Designing a minibinder against a bacterial SMI1/KNR4 family protein

The target is a bacterial protein of the SMI1/KNR4 family, and the sequence used may be just one domain of it.

Target sequence: MIGRMARANLILEESDYVEWYSELGPLFAGIPRLREYYYLLSDLELNRYPDTLRKGEDPILISGEELSTTLEQIEVQFIWGVLSAFERIPTSLPVEAPYAEGNTAFWEGQPTPQAQGASFEIVCWDSSLTLFIGVDQWLASWLRKLYPDIRDLRNGG

Starting design, a 63-residue minibinder: EIRLYIPPEMSSNPDQVYLAIISRDGVLVYLKTSKGSRLLYEVDSIDDLPESIRRRVLEALRQ

In silico complex, binder last:
Amino acid sequence: MIGRMARANLILEESDYVEWYSELGPLFAGIPRLREYYYLLSDLELNRYPDTLRKGEDPILISGEELSTTLEQIEVQFIWGVLSAFERIPTSLPVEAPYAEGNTAFWEGQPTPQAQGASFEIVCWDSSLTLFIGVDQWLASWLRKLYPDIRDLRNGG
Amino acid sequence: EIRLYIPPEMSSNPDQVYLAIISRDGVLVYLKTSKGSRLLYEVDSIDDLPESIRRRVLEALRQ
């Protein structure tokens, strides 16, 4: 058994390196490989809705390139939302897209991505913190570089 | 005018809150942090707020 291949769960809150929580533009600008994934966006509540993220159209499937471009051009505050990342466009539709508000499963035990087939998820929680669920060690190392005070999500509650 | 301070769910940061300001002219909702304030919504009435914020504003008014 290989005992070191671990996915990490991280929480970004109370950070000296964040001006506005869940403003994802700086994240995508700081980690260009995020543009290589495809994202299912679900349960979105935003302060404004660009044409690529129209109100009421979630769940939305969008390329990381298009999402990154949108976030670069328009400042968007994510109040709530889940970004489920896929390495390739899914060949079958997810039966159910995750929700953000009230989803205590992201906080309990050792959470894993909820959208079937997702490599990792980014959870925007009430404008106050960001969860990174199931990130591999490469992405975790870049997140720690961009946000040196990011923490492991350790609570079972 | 009425000022309501609404903390985010499960946040450990007591200084990060929504500030809702309700007046005859409408409703403003700010996100406030230790670094400043950001206007999120400017609407004519509470009923025009997004569901999660609207629900919490109404609950705060009952208190």

The site is made largely of loops, with acidic residues such as Glu23, Glu45, Glu101 and Asp126 set among exposed aromatics such as Trp20. The target's strands contribute Ile79, Trp80, Trp125 and Ser128, and a helix contributes Trp107. All structures and outcomes here come from computation, and none has been measured. Each step edits the running best and is compared with it.

Step 1. The predicted outcome of Ser37→Leu is no real change in binding. The binder's Ser37, in its fourth strand, only grazes the target's Trp20, and leucine gets no closer, so the extra hydrophobic surface seems to go unused. The starting design remains the running best.

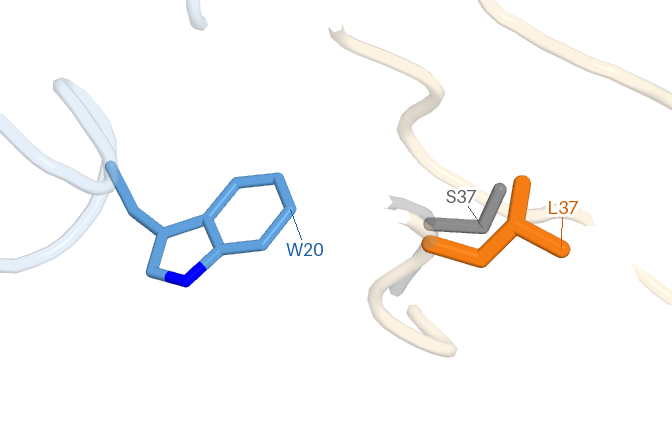
Ser37→Leu beside the target's Trp20, with the old side chain gray, the new one orange and the target's residues blue. These views use one predicted model apiece and draw its polar contacts as dashes; the text counts only contacts that most of the models share.

Step 2. According to the prediction, Glu9→Val makes the binder better at holding the target. The binder's Glu9, in a loop, lies against the target's Trp80 but brings a negative charge close to the target's Glu101. Valine keeps the tryptophan contact and the backbone hydrogen bonds to the target's Trp125 and Asp126. The gain probably comes from removing the repulsion while leaving a nonpolar group against the ring. Val9 is carried forward.

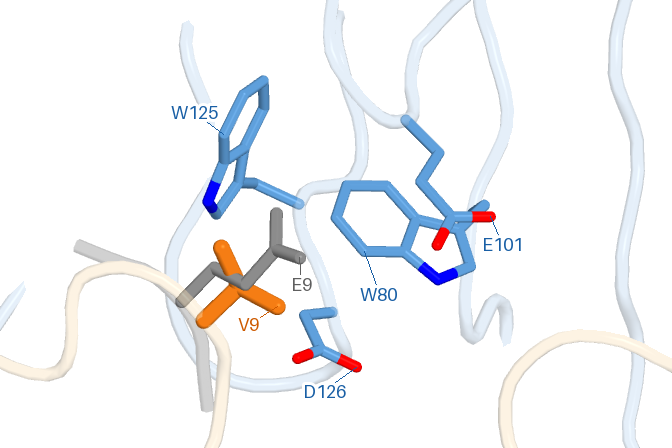
Glu9→Val with the target's Trp80, Glu101, Trp125 and Asp126.

Step 3. Introducing Pro50→Gly into the binder raises its predicted affinity. Proline, in the loop before the binder's helix, rests against the target's Glu45, which glycine hardly reaches. Elsewhere, the backbones of the binder's Leu40 and Ile53 gain hydrogen bonds to the target's Asn47 and Glu45, respectively, and the binder's Tyr41 trades packing against the target's Leu46 for Ile79. A smaller, more flexible residue may let its neighbors settle closer. Gly50 joins the running best.

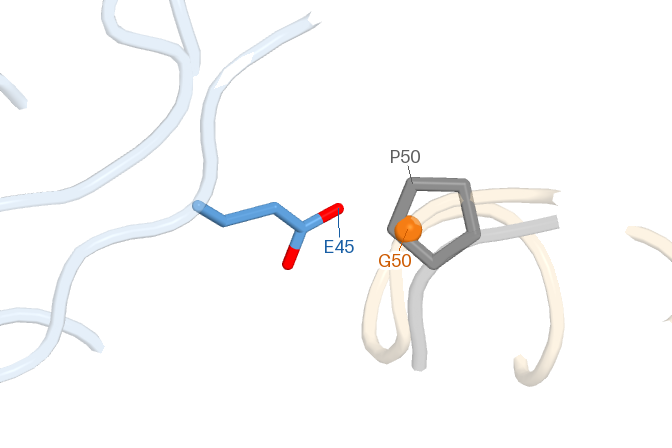
Pro50→Gly beside the target's Glu45.

Step 4. All told, the Thr33→Val/Ser52→Asp variant is predicted to bind far more weakly, and it cannot be placed reliably on the target. Before the edits, Thr33 in the binder's third strand touches the target's Trp20, and Ser52 in its helix hydrogen-bonds to the target's Glu45 and Trp80. Aspartate would put a negative charge beside Glu45, a plausible cause, but the edits are not tested separately. Neither is kept.

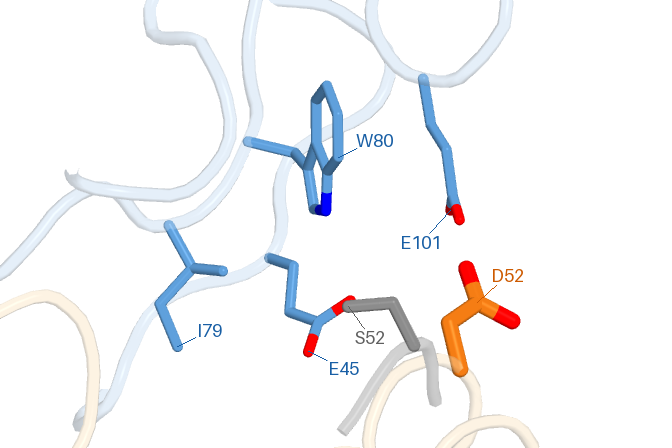
Ser52→Asp, laid onto the earlier design's pose, with the target's Glu45, Ile79, Trp80 and Glu101.

Step 5. The computed outcome of Tyr41→Arg is a large loss of binding. Tyr41, in the binder's fourth strand, hydrogen-bonds to the backbone of the target's Leu46 and fits against its Asn47 and Ile79. Arginine bonds to the backbones of Leu46 and Asn47 but gives up that packing, and the backbone bonds gained in step 3 disappear. A flexible, charged chain seems a poor substitute for the ring, and Tyr41 stays.

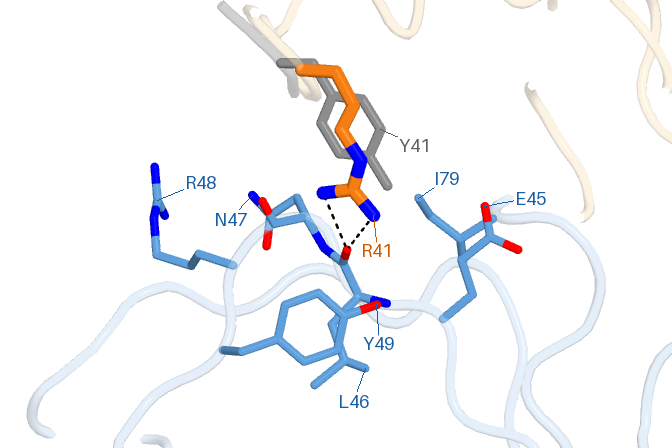
Tyr41→Arg with the target's Glu45, Leu46, Asn47 and Ile79.

Step 6. According to the prediction, Ser37→Ala leaves the binder no better or worse at holding the target. Alanine, like serine, only skims the target's Trp20, which suggests that the hydroxyl adds little to the interface. The running best is unchanged.

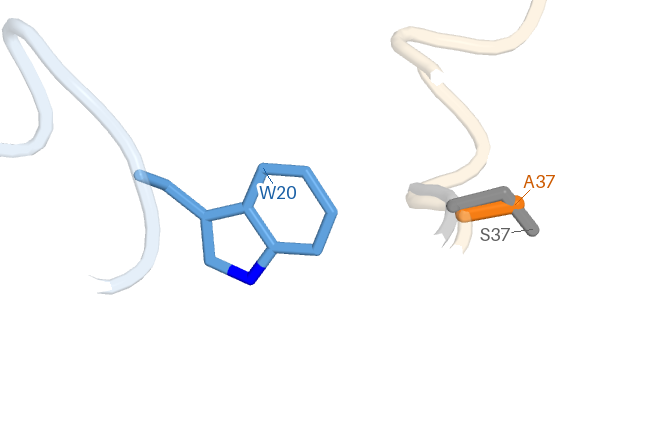
Ser37→Ala next to the target's Trp20.

Step 7. Introducing Met10→Val/Ile53→Leu keeps the binder's predicted affinity about level. The binder's loop residue Met10 lies across the target's Trp107 and Trp125, whereas the shorter valine just brushes the target's Trp125, Ser128 and Leu129. In the binder's helix, Leu53 retains isoleucine's backbone hydrogen bond to the target's Glu45. Methionine's packing looks dispensable, although one edit could be masking the other. Neither is adopted.

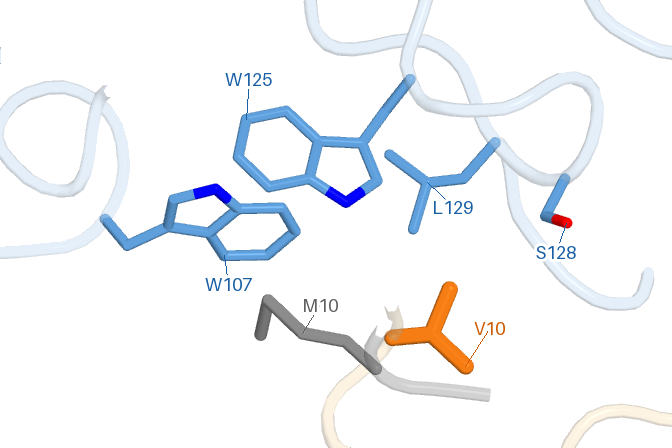
Met10→Val with the target's Trp107, Trp125, Ser128 and Leu129.

Step 8. Overall, the Leu31→Ser/Leu40→Ala variant is expected to bind much more weakly, and no dependable arrangement of the complex emerges. Leu31, in the binder's third strand, normally sits against the target's Trp20 and Ser127, and Leu40, in the fourth, against the target's Asn47 and Gln77. Shrinking both probably strips nonpolar bulk from the interface and may also unsettle the binder's sheet. Their shares of the loss are unknown, and both leucines stay.

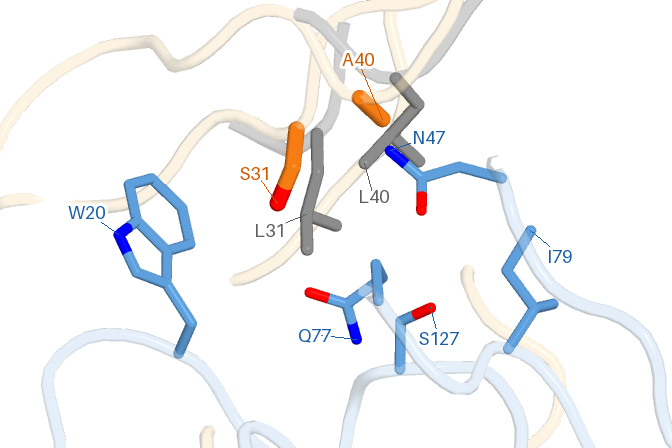
Leu31→Ser/Leu40→Ala, laid onto the earlier design's pose, with the target's Trp20, Asn47, Gln77 and Ser127.

Step 9. The modelled outcome of Ile53→Phe is a steep loss of binding. Phenylalanine keeps the backbone bond to the target's Glu45 and adds contact with the target's Ile79. However, the binder's Ser52 moves its side-chain hydrogen bond from Glu45 to the target's Glu101, and the binder's Thr33 leaves the target's Trp20. The ring may be too bulky to fit without shifting the binder. Ile53 is retained.

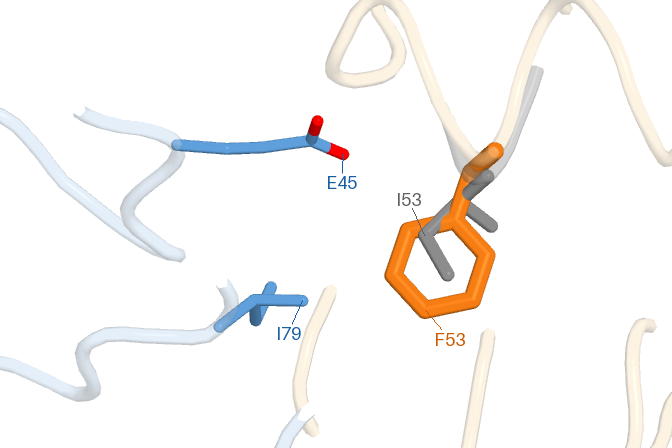
Ile53→Phe with the target's Glu45 and Ile79.

Step 10. According to the prediction, Met10→Tyr makes little difference to the binder's hold. Tyrosine still touches the target's Trp107 but exchanges the target's Trp125 for Leu129, and the binder's Val9 loses its backbone bond to Trp125. This loop position appears to have room for a ring without profiting from it. Met10 remains in the running best.

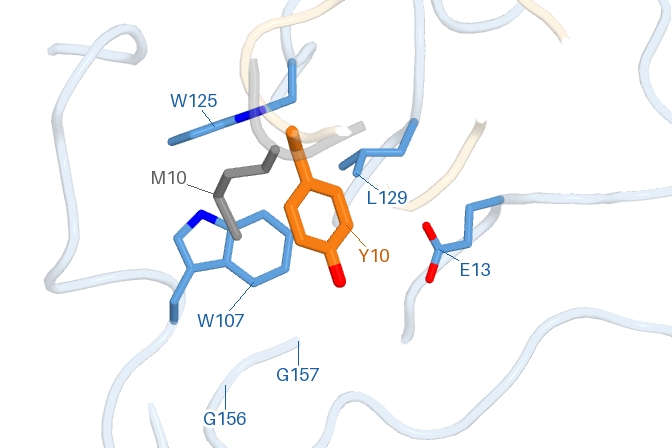
Met10→Tyr with the target's Trp107, Trp125 and Leu129.

Step 11. Introducing Ile53→Tyr sharply lowers the binder's predicted affinity. Tyrosine reaches the target's Ile79 and hydrogen-bonds to its Asp126, but the backbone bond to its Glu45 is gone. The binder's Tyr18 and Leu31 also lose their respective hydrogen bond and packing with the target's Ser127. As with phenylalanine, the ring seems to make new contacts at the expense of the surrounding fit, and the edit is dropped.

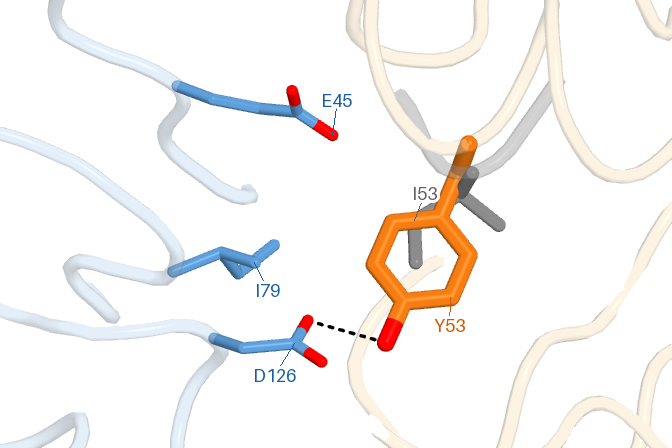
Ile53→Tyr with the target's Glu45, Ile79 and Asp126.

Step 12. All told, the Gly36→Arg variant is predicted to bind much as before. Glycine, in the binder's fourth strand, scarcely meets the target's Trp20, while arginine lies along both Trp20 and the target's Glu19, though without a salt bridge. The binder's Lys35 loses its hydrogen bonds to the backbone of the target's Asp16 and Val18, so gains and losses may cancel. Gly36 stays.

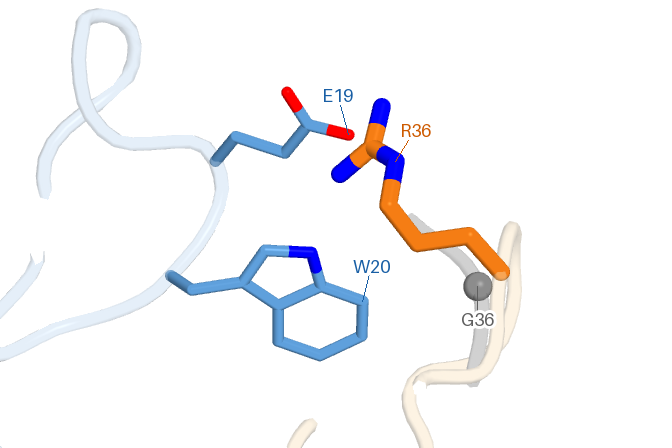
Gly36→Arg with the target's Glu19 and Trp20.

Step 13. The predicted outcome of Arg38→Glu is no real change in binding. Arg38, on the same binder strand, forms salt bridges with the target's Glu23 and Glu75 and a hydrogen bond to its Gln77. Glutamate keeps only the contact with the target's Trp20 and sets like charges close together. The contacts do not explain why this is tolerated. The running best keeps Arg38.

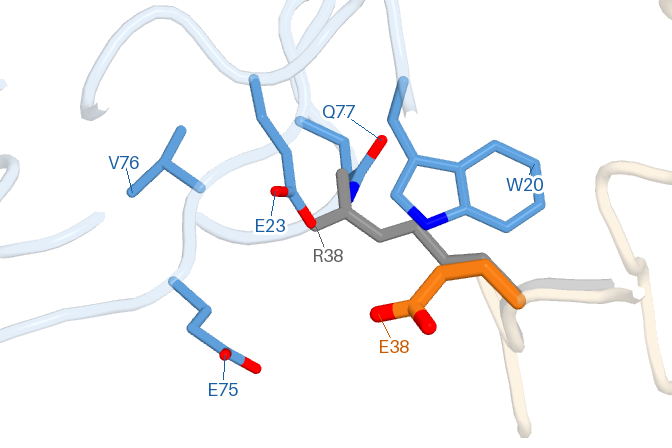
Arg38→Glu with the target's Trp20, Glu23, Glu75 and Gln77.

Step 14. According to the prediction, Met10→Arg/Gln16→Ile improves the binder's hold on the target. Arginine's long chain preserves methionine's contacts with the target's Trp107 and Trp125, and it adds a hydrogen bond to the backbone of the target's Gly156. At the binder's loop position 16, glutamine touches the target's Ser128, while isoleucine also reaches the target's Tyr21, a suitable partner for a nonpolar side chain. Either edit or both could account for the gain, and both are carried forward.

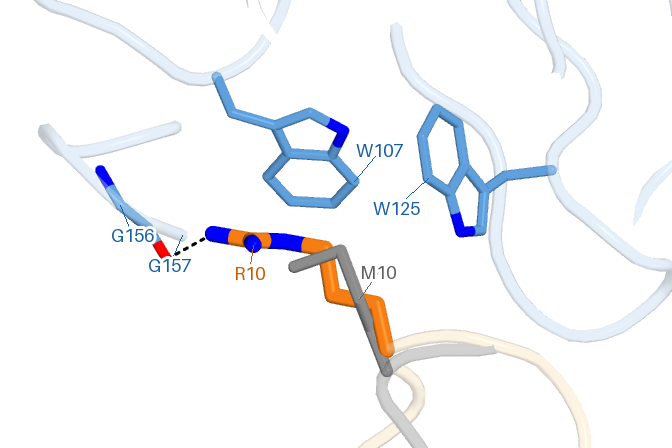
Met10→Arg with the target's Trp107, Trp125, Gly156 and Gly157.

Step 15. Introducing Tyr41→Phe leaves the binder's predicted affinity about the same. Without the hydroxyl, the hydrogen bond to the backbone of the target's Leu46 goes, but the ring still fits against the target's Asn47 and Ile79. Arginine in step 5 keeps that bond yet fares much worse, so the ring is probably what counts. Tyr41 remains.

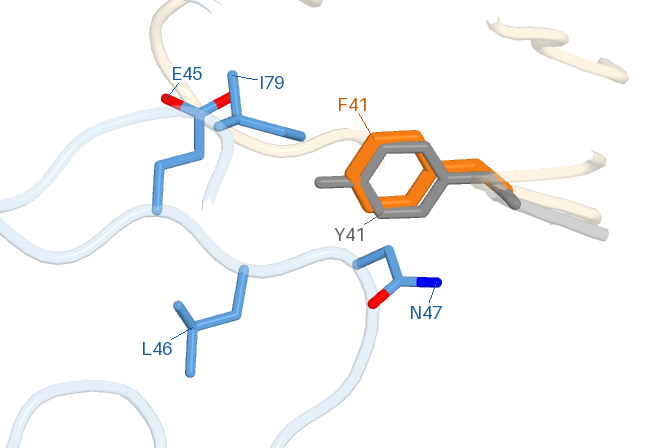
Tyr41→Phe with the target's Leu46, Asn47 and Ile79.

Step 16. Overall, the Tyr18→Val variant is computed to bind more weakly. Tyr18, in the binder's second strand, lies against the target's Asp126 and Ser127 and hydrogen-bonds to both, including the backbone of Asp126. Valine makes no lasting contact with the target. It presumably lacks both the reach and the polar tip that this loop calls for, and Tyr18 is kept.

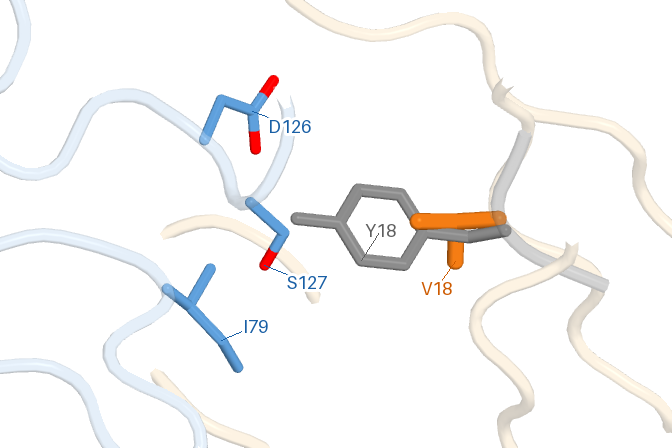
Tyr18→Val with the target's Ile79, Asp126 and Ser127.

Step 17. The predicted outcome of Pro8→Lys/Val9→Ile is a loss of binding. The edited binder residues keep their partners on the target: Asp126 and Ser128 for position 8, and Trp80, Trp125 and Asp126 for position 9. Elsewhere, the binder's Ile16 leaves the target's Ser128, and the binder's Ser52 switches from the target's Glu45 to Glu101. Lost proline rigidity or added bulk could be responsible, but the contacts do not settle it. Neither edit is kept.

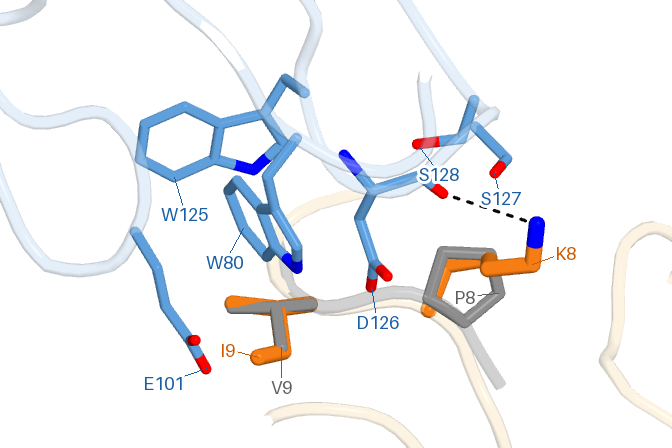
Pro8→Lys/Val9→Ile with the target's Trp80, Trp125, Asp126 and Ser128.

Step 18. According to the prediction, Ser37→Asn makes the binder no better or worse at holding the target. Asparagine stays at the fringe of the target's Trp20, just as serine, leucine and alanine do, so this position seems to lie mostly outside the interface. Ser37 stays.

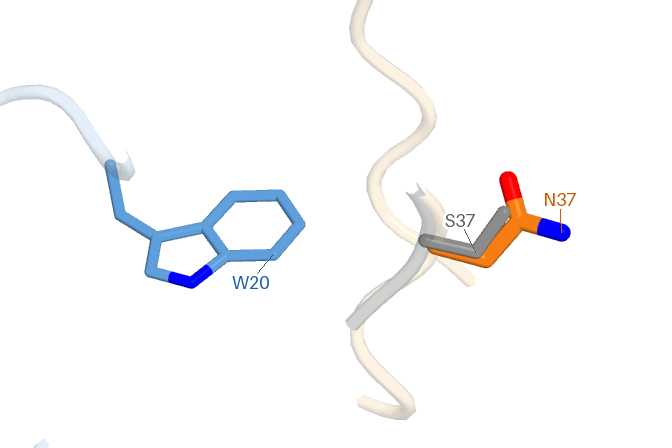
Ser37→Asn near the target's Trp20.

Step 19. Introducing Ser52→Glu greatly lowers the binder's predicted affinity. Glutamate keeps the backbone bond to the target's Glu45 but loses serine's side-chain bonds to the target's Glu45 and Trp80, instead pressing against Trp80 and the like-charged Glu101. The binder's Arg55 loses its salt bridge to Glu101, and its Val9 comes away from Trp80. Repulsion and crowding are likely causes, consistent with the aspartate variant in step 4. The edit is not adopted.

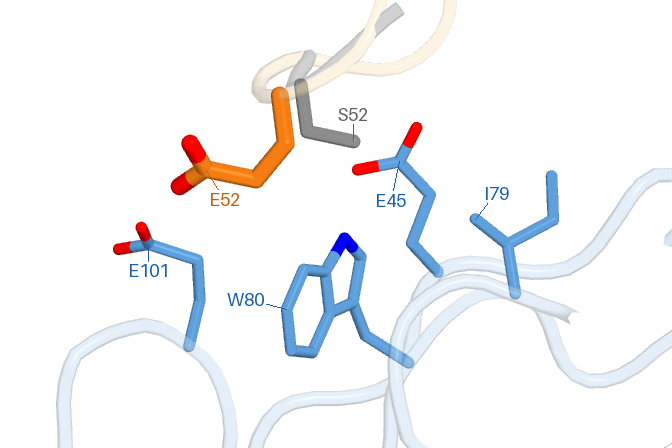
Ser52→Glu with the target's Glu45, Trp80 and Glu101.

The overall best is the design from step 14, carrying Glu9→Val/Met10→Arg/Gln16→Ile/Pro50→Gly. It is predicted to bind far better than the starting design, and its interface is modelled with confidence.

Final sequence: EIRLYIPPVRSSNPDIVYLAIISRDGVLVYLKTSKGSRLLYEVDSIDDLGESIRRRVLEALRQ

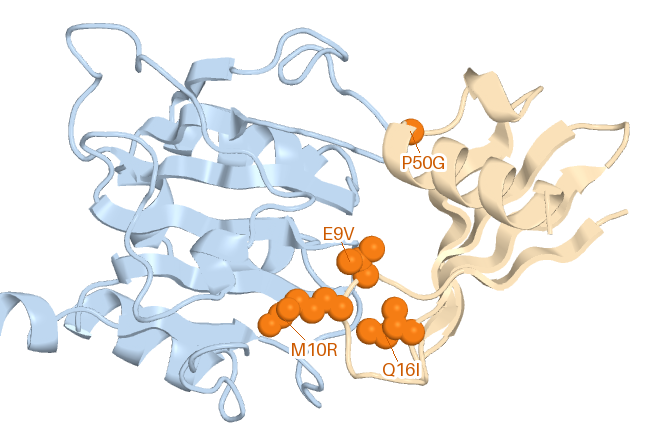
The whole final complex, with the target pale blue, the binder pale orange and the side chains that differ from the start as orange spheres.

Against this target, the predictions favor keeping negative charge away from the patch formed by its Glu45, Trp80 and Glu101. The binder does best there with valine at 9, a small hydrogen-bonding serine at 52 and glycine ahead of the helix at 50. Position 53 suits isoleucine or leucine, and aromatic rings there are best avoided.

The binder's sheet appears to need tyrosine at 18 for the target's Asp126 and Ser127, and an aromatic ring at 41 for the target's Asn47 and Ile79, with the hydroxyl at 41 optional. The binder's Leu31 and Leu40 should not be shrunk together. Its Arg10 and Ile16 are favored as a pair, facing the target's Trp107 and Trp125, and Tyr21, respectively, while Pro8 and Val9 do better than lysine and isoleucine. Binder positions 36 to 38 tolerate every edit tried, even a charge reversal, so the predictions give more weight to close fit and the absence of repulsion near the target's Trp80 than to salt bridges beside its Trp20.